# Side-chain changes in a nanobody modelled against a Halomonadaceae amidohydrolase-related protein

The starting design is a 118-residue nanobody (VHH) that rests all three of its complementarity-determining regions (CDRs) on the helices and loops of an amidohydrolase-related domain-containing protein from Halomonadaceae. All structures and binding effects described here are computational predictions rather than measurements.

Target sequence, possibly one domain of the protein: MSKIVDAHAHVFTHQCQFANNPRHCPSYEAPLTTYLDLLDRWGIAHGVLVQPSFLGTHNDYLMECLRRHPKRLRGVAVLDPRVDDDELDEMETLGIQGSRLNWIGRTVDALQASQWRDLFCRLESRRWHVEIQAEGNTLLSILDLLAQWELDLVIDHFGRPKDNAWRDPVIDRLCEGKESQRYWVKCSAPYRSQGDGLSDVSKRLLESLGPHRLMWGSDWPWTEHEHLYSYEKALHDIGQWIPESELEQVTSETARRFYGFDG

Starting design: QVKLEESGGGLVQAGGSLRLSCAASGRTSSIYWSGWFRQTPGKERELVAAINLGLDTTHYADSVKGRFTISRDNAKSTVYLQMNSLKPEDTAVYYCAALDIRSMKFYWGPGTQVTVSS

Modelled complex:
């Protein structure tokens, strides 16, 4: 098996339109050509581009990248809840298969508005997934809210645990059987978690969800952590978190099936 | 459980050629990525060339494109770096690396010195 998928990376240029008041705005570019060079350098077959939070709902560059490389790339957008169906149709044609909620430092109350509830219904109907960047009680509240729909839920960066793998309430929720078939977890970005022992978090997730619900991502270009991380380290780290017998599933088959790279 | 050993380094005049070899021993059947890195004192190691058997692809740093060629002899479990039109700035310790897909573990050789004189 040699068809590794990088299930989580970001691209942007200075020509992109940036969101208002982002929590962080990088001073450098991470263009598609640089990302594709990394994939070629390390022999990575496919990538999933996730709209970065600092570009907000301005998905134009993401869509351009997907148009250029429809066999190699898939996408996850950030949506305005009032996005029209024609735009969703175009995104779907380009290989966008879900929407990311960026809810670090934001209140969950905004997601209860009627326009968001309408969006979740439309995503459910299209069988798009919702990808969640949140942590702690905010993540738990979002999971409670989204239980109202039959949505596949992708949890970023192990769920950003803050405590021991066996005491963290987020990890407990992800592992509880009632909802477990709805969850996929991206094993990525260790520097975004405060808790130690991501190998133990991974072990617990493997035992509860199975390797067919875990997928690797590089989180390139490691915003705010560029000096601490590398593509080589991302490849090394997944080997630290996942036993050898499960690595092919987590680095390839899960994401290939989930994002439809097998055709 | 993979051991890598480089050979073929040495002193060469600018404009000359060298061929580096990286022999792999041990469990080599799951090695699907191999690469050559180089390092000069006080600087970080840089990837020079890489080969991927699963995708049947090669990759080169811009500074060596057109001059260096990476290749592999599967029967000998050996990866080669053919270095042509050598320049003094190519002087470095060259390290062979391999990635074992089953473990995601990188294996490194001890390195071989290449010195290009003017």
């Amino acid at each position: 098996m040699s068809k590794i998928v990088d299930a989580h990376a970001h691209v942007f240029t200075h020509q992109c339109q940036f969101a208002n008041n982002p929590r962080h705005c990088p001073s450098y570019e991470a263009p598609l050509t640089t990302y594709l060079d990394l994939l070629d350098r390390w022999g990575i077959a496919h990538g999933v581009l996730v709209q970065p939070s600092f570009l907000g709902t301005h998905n134009d560059y993401l869509m351009e990248c997907l148009r250029r490389h429809p066999k190699r790339l898939r996408g996850v957008a950030v949506l305005d809840p009032r996005v029209d169906d024609d735009e969703l149709d175009e995104m779907e044609t380009l290989g966008i298969q879900g929407s990311r909620l960026n809810w670090i430092g934001r209140t969950v109350d905004a997601l209860q508005a009627s326009q968001w509830r309408d969006l979740f219904c439309r995503l459910e109907s299209r069988r798009w997934h919702v990808e969640i960047q949140a942590e702690g009680n905010t993540l738990l509240s979002i999971l409670d809210l989204l239980a109202q729909w039959e949505l596949d839920l992708v949890i970023d960066h192990f769920g950003r645990p803050k405590d021991n793998a066996w005491r963290d309430p987020v990890i407990d929720r992800l592992c509880e059987g009632k909802e477990s078939q709805r969850y996929w977890v991206k094993c990525s970005a260790p520097y975004r978690s405060q808790g130690d022992g991501l190998s133990d978090v991974s072990k617990r997730l493997l035992e509860s969800l199975g390797p067919h619900r875990l997928m690797w991502g590089s989180d390139w270009p490691w915003t705010e952590h560029e000096h601490l991380y590398s593509y080589e380290k991302a490849l090394h780290d997944i080997g630290q978190w996942i036993p050898e017998s499960e690595l092919e599933q987590v680095t390839s088959e899960t994401a290939r099936r989930f994002y439809g790279f097998d055709g | 459980q993979v051991k890598l050993e480089e050979s073929g380094g040495g002193l060469v005049q600018a404009g000359g050629s060298l061929r580096l070899s990286c022999a792999a021993s041990g469990r080599t059947s799951s090695i699907y990525w191999s690469g050559w890195f180089r390092q000069t004192p006080g600087k970080e190691r840089e990837l020079v060339a890489a080969i991927n058997l699963g995708l049947d692809t090669t990759h080169y740093a811009d500074s060596v494109k057109g001059r260096f060629t990476i290749s592999r002899d599967n029967a000998k479990s050996t990866v080669y770096l053919q270095m042509n039109s050598l320049k003094p700035e190519d002087t470095a310790v060259y390290y062979c690396a391999a990635l074992d897909i089953r473990s995601m573990k990188f294996y490194w050789g001890p390195g071989t010195q290449v010195t290009v004189s003017s």

Numbering is sequential along each chain and follows no antibody scheme. The binder's Tyr32, Trp33, Leu47, Asn52, Leu55 and His59 gather around target residues Asp40 to Gly43, where a helix gives way to a loop. In CDR3, Ile101 and Met104 meet target Ile4, Ser103 lies against target Glu244, and Phe106 reaches target Trp42, Glu232 and Leu235. Each round alters the current lead, the best design up to that point.

## 1. p.His59Phe, p.Met104Asp and p.Phe106Ala

Together, p.His59Phe in CDR2 and p.Met104Asp and p.Phe106Ala in CDR3 score far below the starting design. Originally, His59 lies against target Asp40 and Arg41, while Met104 and Phe106 cover a largely hydrophobic target surface that includes Ile4, Trp42, Leu235 and Leu247. The variant cannot be placed reliably. Adding a charge and removing a ring at that surface are plausible costs, but the three changes cannot be separated.

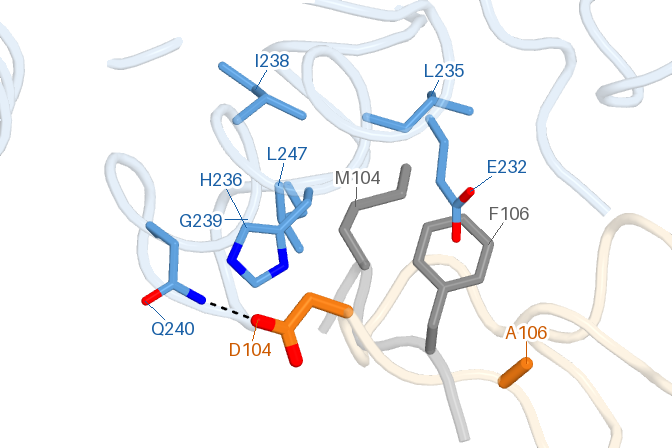
Binder changes p.Met104Asp and p.Phe106Ala near target Glu232, Leu235 and Leu247, with old side chains in gray, new ones in orange and target residues in blue. Throughout, dashed lines are the polar contacts of just the one model drawn; the description keeps to bonds found in a majority of the models.

## 2. p.Tyr32Arg

The CDR1 change p.Tyr32Arg is far inferior to the starting design by the score. Tyrosine rests on target Ile4 and hydrogen-bonds to the backbone of target Gly43, whereas arginine yields no dependable complex. A flexible, charged chain is probably a poor substitute for a ring beside this nonpolar residue.

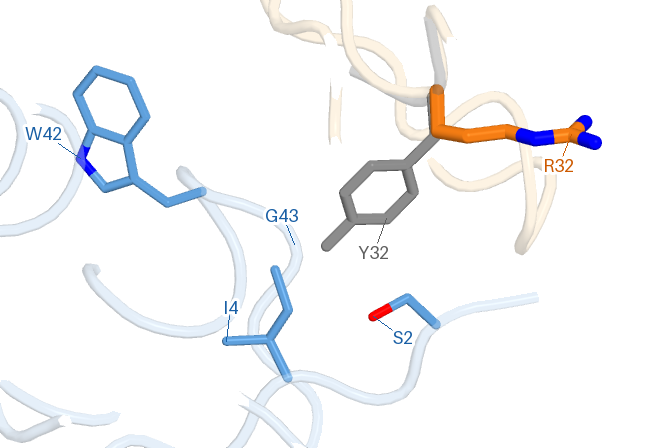
Binder change p.Tyr32Arg beside target Ser2, Ile4, Trp42 and Gly43.

## 3. p.Tyr32Arg, p.Gly54Tyr and p.Ser103Arg

Combining p.Tyr32Arg with p.Gly54Tyr in CDR2 and p.Ser103Arg in CDR3 also scores far below the starting design. Beforehand, Gly54 has no consistent target contact and Ser103 touches target Glu244; afterwards, the binder's position is uncertain. Because p.Tyr32Arg alone suffices for such a loss, the round says little about its companions.

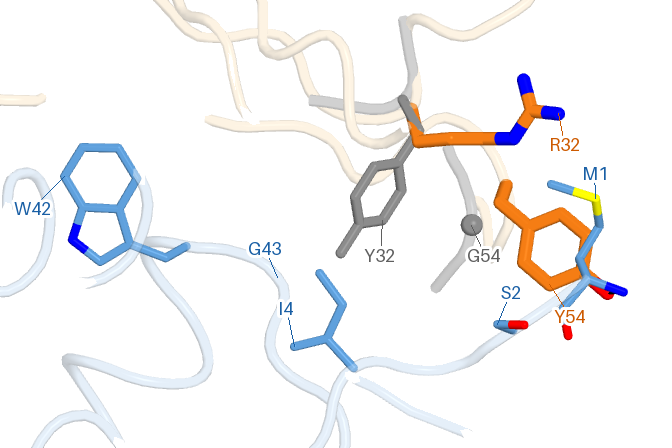
Binder changes p.Tyr32Arg and p.Gly54Tyr with target Met1, Ile4, Trp42 and Gly43.

## 4. p.Asn52Leu

With p.Asn52Leu in CDR2, the design scores above the start and becomes the current lead. Leucine keeps asparagine's contact with target Gly43 but gives up the hydrogen bond to its backbone. Binder Tyr32 shifts its hydrogen bond from the backbone of target Gly43 to that of Trp42, and binder Met104 leaves target Gly239. The asparagine's bond may not repay the cost of withdrawing its amide from water.

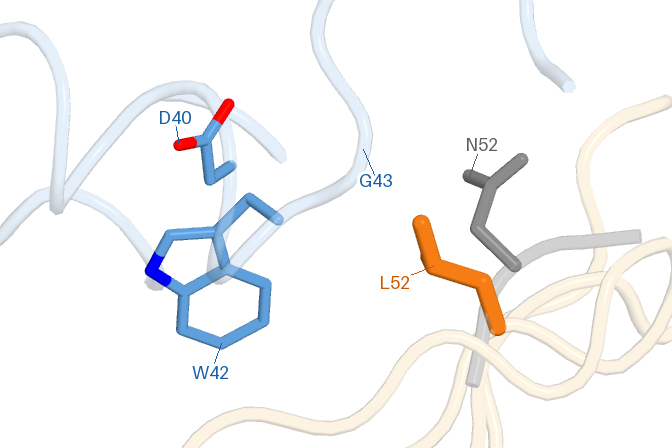
Binder change p.Asn52Leu near target Asp40, Trp42 and Gly43.

## 5. p.Ser103Thr

The CDR3 change p.Ser103Thr scores about level with the current lead and is not kept. Both residues lie against target Glu244, so threonine's extra methyl group appears to be accommodated without adding much.

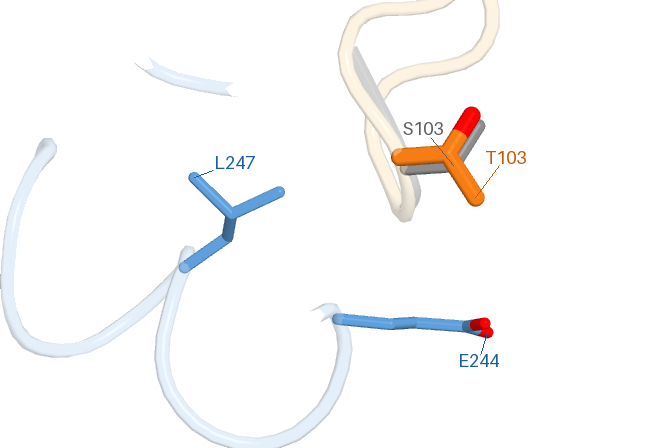
Binder change p.Ser103Thr beside target Glu244 and Leu247.

## 6. p.Tyr32Pro

By the score, p.Tyr32Pro is inferior to the current lead. Tyrosine here touches target Ser2 and bonds to the backbone of target Trp42, while proline holds no lasting contact. New contacts from binder His59, Leu99 and Met104 do not compensate. Taken with the arginine variant, this suggests that the position benefits from tyrosine's combination of ring and hydroxyl.

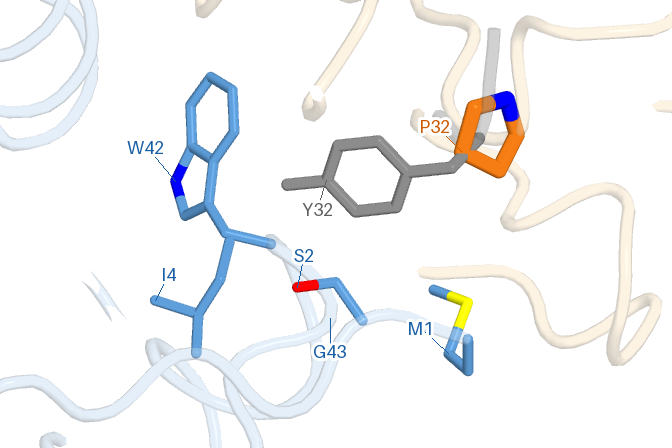
Binder change p.Tyr32Pro with target Ser2, Ile4, Trp42 and Gly43.

## 7. p.Ser34Met

In CDR1, p.Ser34Met is superior by the score and joins Leu52 in the current lead. Neither serine nor methionine contacts the target consistently, but binder Leu99 now meets target Trp42. The benefit is presumably indirect, perhaps through packing within the nanobody that positions CDR3.

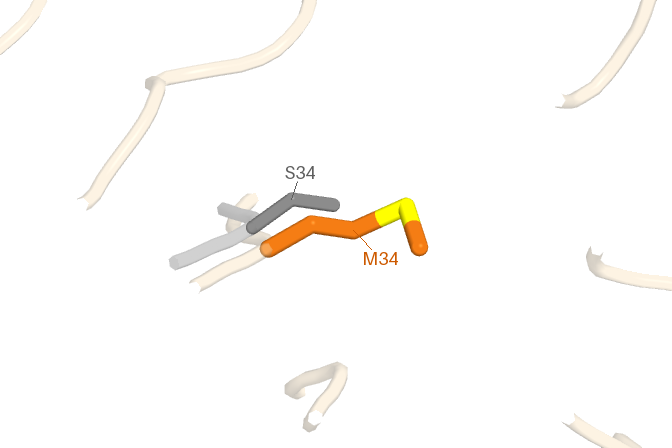
Binder change p.Ser34Met, with no target residue near enough to be drawn.

## 8. p.Trp33Val

The neighbouring change p.Trp33Val scores far below the current lead. Tryptophan hydrogen-bonds to the backbone of target Arg41 and presses against target Trp42; with valine, no reliable arrangement emerges. The small, branched side chain has neither the indole's broad face nor its hydrogen-bond donor, and either loss could matter.

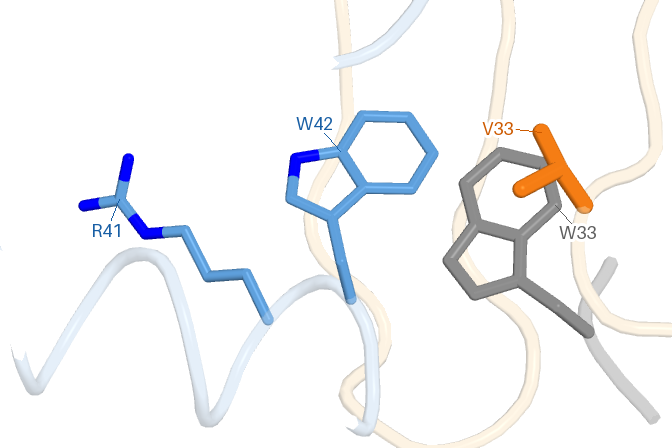
Binder change p.Trp33Val beside target Arg41 and Trp42.

## 9. p.Phe106Tyr

A design carrying p.Phe106Tyr in CDR3 is far inferior to the current lead by the score. Phenylalanine sits among target Trp42, Glu232, Leu235 and His236, but the tyrosine variant has no well-defined placement. Since the two differ only by a hydroxyl, the site probably lacks room or a suitable partner for that group.

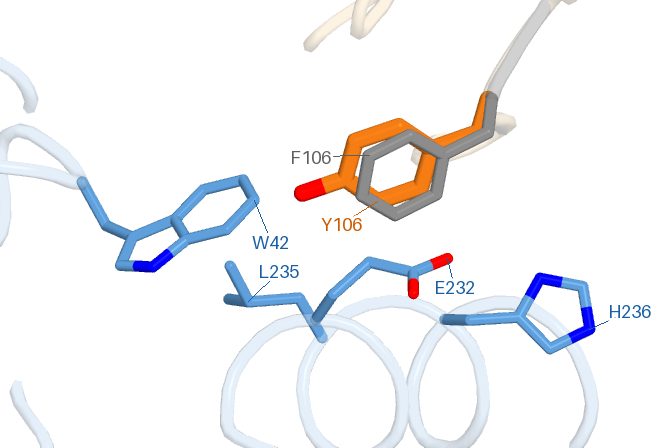
Binder change p.Phe106Tyr, superimposed on the earlier design's pose, among target Trp42, Glu232, Leu235 and His236.

## 10. p.Leu52Asn

The reversion p.Leu52Asn scores far below the current lead. Asparagine recovers its bond to the backbone of target Gly43, and binder Met104 gains target Gly239 and Thr251. However, binder Tyr32 loses target Ser2, and binder Leu99 loses target Trp42. As in round 4, the design with this hydrogen bond fares worse, possibly because neighbouring residues sit less favourably.

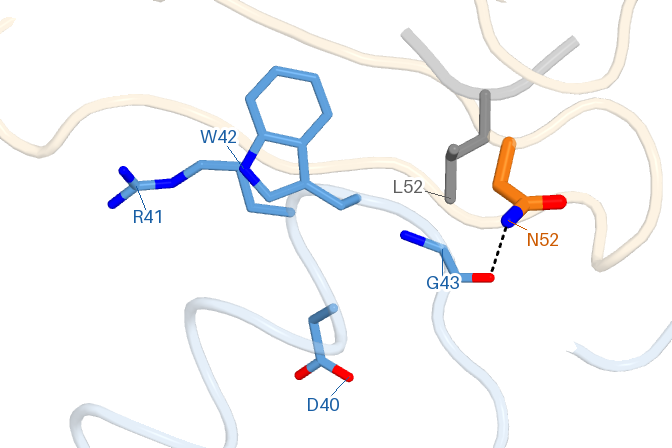
Binder change p.Leu52Asn near target Asp40, Arg41, Trp42 and Gly43.

## 11. p.Ile101Phe

Introducing p.Ile101Phe into CDR3 gives a design inferior to the current lead by the score. Phenylalanine retains isoleucine's contact with target Ile4 and adds Ser2. Meanwhile, binder Tyr32 loses both target Ser2 and its bond to target Trp42, and binder Leu99 also leaves Trp42. The larger ring seems to gain its contact by displacing a neighbour.

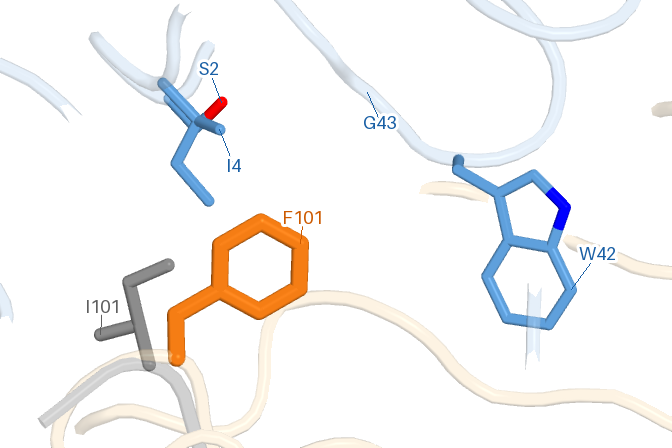
Binder change p.Ile101Phe with target Ser2, Ile4, Trp42 and Gly43.

## 12. p.Leu52Ser, p.Asp100Ser and p.Ser103Thr

The combination of p.Leu52Ser in CDR2 with p.Asp100Ser and p.Ser103Thr in CDR3 scores above the current lead and replaces it, retaining Met34. Ser52 only grazes target Gly43, where leucine rested, while binder Leu55 moves from target Met1 to Gly43 and Ala45. Binder Tyr32 trades target Ser2 and its bond to Trp42 for contact with Ile4. Position 100 has no stable target contact in either form, and position 103 stays against target Glu244. A smaller residue at 52 may let Leu55 settle, but no single change can be credited.

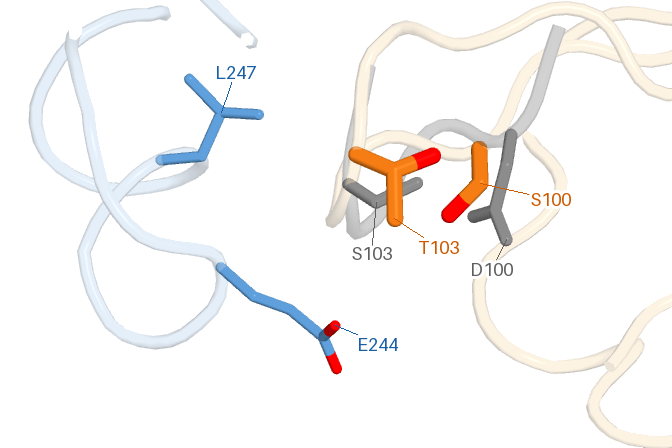
Binder changes p.Ser103Thr and p.Asp100Ser with target Glu244 and Leu247.

## 13. p.Arg102Phe

The CDR3 change p.Arg102Phe scores below the current lead. Arginine forms a salt bridge with target Glu244, whereas phenylalanine merely lies against it. The cost could come from losing the charge pair or from setting a bulky ring beside a carboxylate.

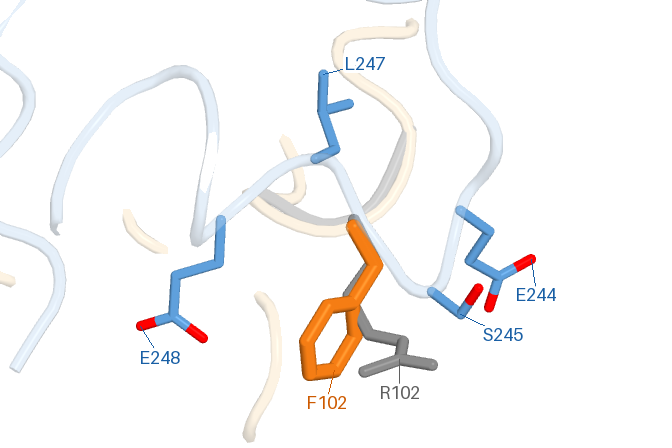
Binder change p.Arg102Phe near target Glu244, Ser245, Leu247 and Glu248.

## 14. p.Leu99Phe

The score hardly distinguishes p.Leu99Phe, also in CDR3, from the current lead, which stays in place. The side chain exchanges target Trp42 for Leu235. Binder Tyr32 gains hydrogen bonds to the backbone of target Ile4 and Gly43, while binder Met104 loses target Ile4. These gains and losses may roughly cancel.

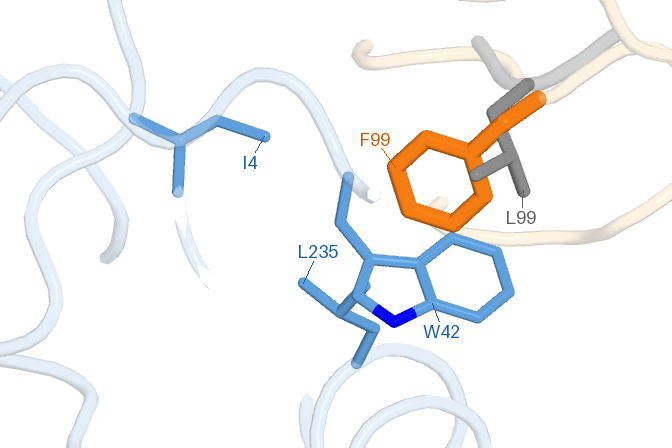
Binder change p.Leu99Phe among target Ile4, Trp42 and Leu235.

## 15. p.Arg102Leu

Scoring on a par with the current lead, p.Arg102Leu is not carried forward. Leucine gives up the salt bridge and only brushes target Glu244 and Leu247. The charge pair therefore appears dispensable, and the loss in round 13 more likely reflects phenylalanine's size or shape.

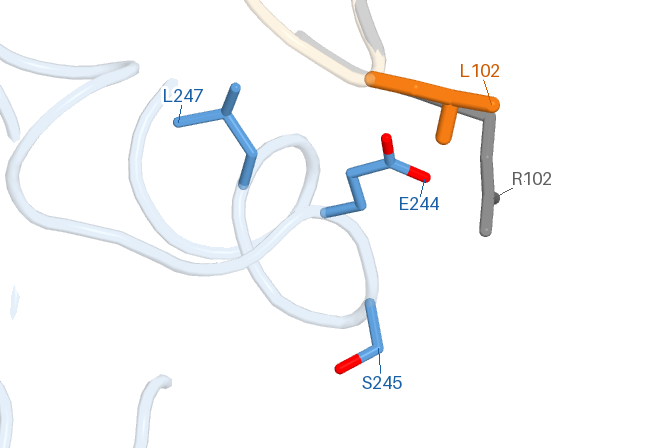
Binder change p.Arg102Leu near target Glu244, Ser245 and Leu247.

## 16. p.Arg27Asn, p.Ile31Val and p.His59Asp

Made together, p.Arg27Asn and p.Ile31Val in CDR1 and p.His59Asp in CDR2 are inferior to the current lead by the score. Position 27 loses a salt bridge with target Glu244, and position 31 remains in marginal contact with target Met1. Asp59 gains a salt bridge with target Arg41 but forfeits histidine's hydrogen bond to target Asp37 and contact with Asp40. Repulsion from those aspartates is plausible, although the round isolates no cause.

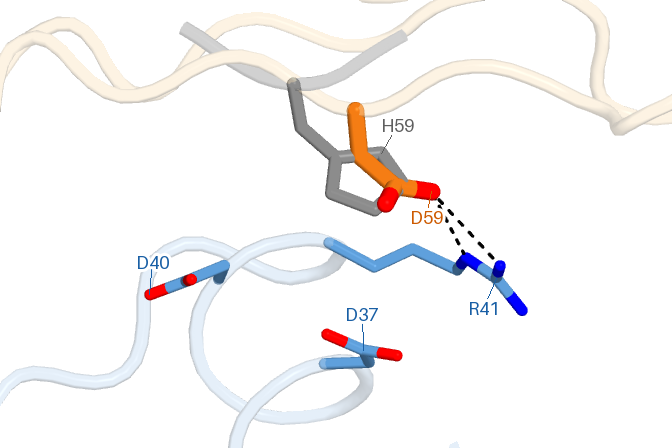
Binder change p.His59Asp beside target Asp37, Asp40 and Arg41.

## The final design and the target's preferences

The best design is that of round 12, which differs from the start by p.Ser34Met, p.Asn52Ser, p.Asp100Ser and p.Ser103Thr. It scores far above the starting design, and its interface is predicted with confidence.

Final design: QVKLEESGGGLVQAGGSLRLSCAASGRTSSIYWMGWFRQTPGKERELVAAISLGLDTTHYADSVKGRFTISRDNAKSTVYLQMNSLKPEDTAVYYCAALSIRTMKFYWGPGTQVTVSS

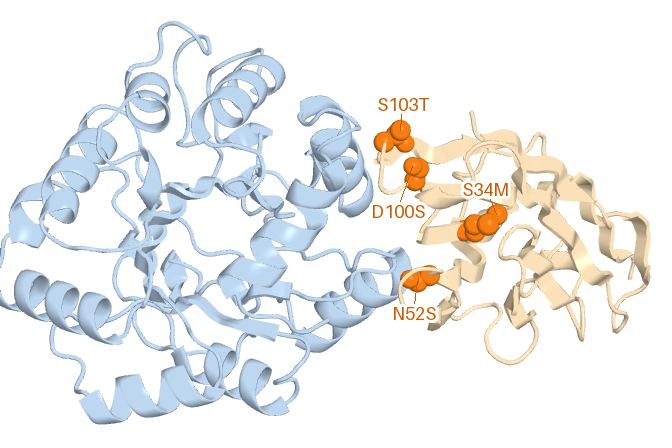
The whole final complex, with the target in pale blue, the binder in pale orange and side chains that differ from the start as orange spheres.

The predictions favour aromatic and aliphatic side chains fitted around target Ile4, Trp42 and Leu235. Single changes support keeping binder Tyr32 and Ile101 against target Ile4, and binder Trp33 and Phe106 against target Trp42. Binder Met104 spans the adjoining hydrophobic surface, although its contribution is never isolated, and position 99 accepts leucine or phenylalanine.

Around this centre, the favoured binder sets Leu55 on target Gly43 and Ala45, Leu47 and His59 on target Arg41, and Arg27, Arg102 and Thr103 by target Glu244. Leucine serves about as well at 102, as does serine at 103 when compared alone. Methionine is preferred to serine at binder position 34, and the higher-scoring designs carry leucine or, alongside other changes, serine at 52.

The predictions disfavour arginine or proline at binder position 32, valine at 33, asparagine at 52, phenylalanine at 101 or 102, and even an added hydroxyl at 106. On this target, preserving the fit of the central side chains appears to matter more to predicted binding than adding a hydrogen bond or salt bridge.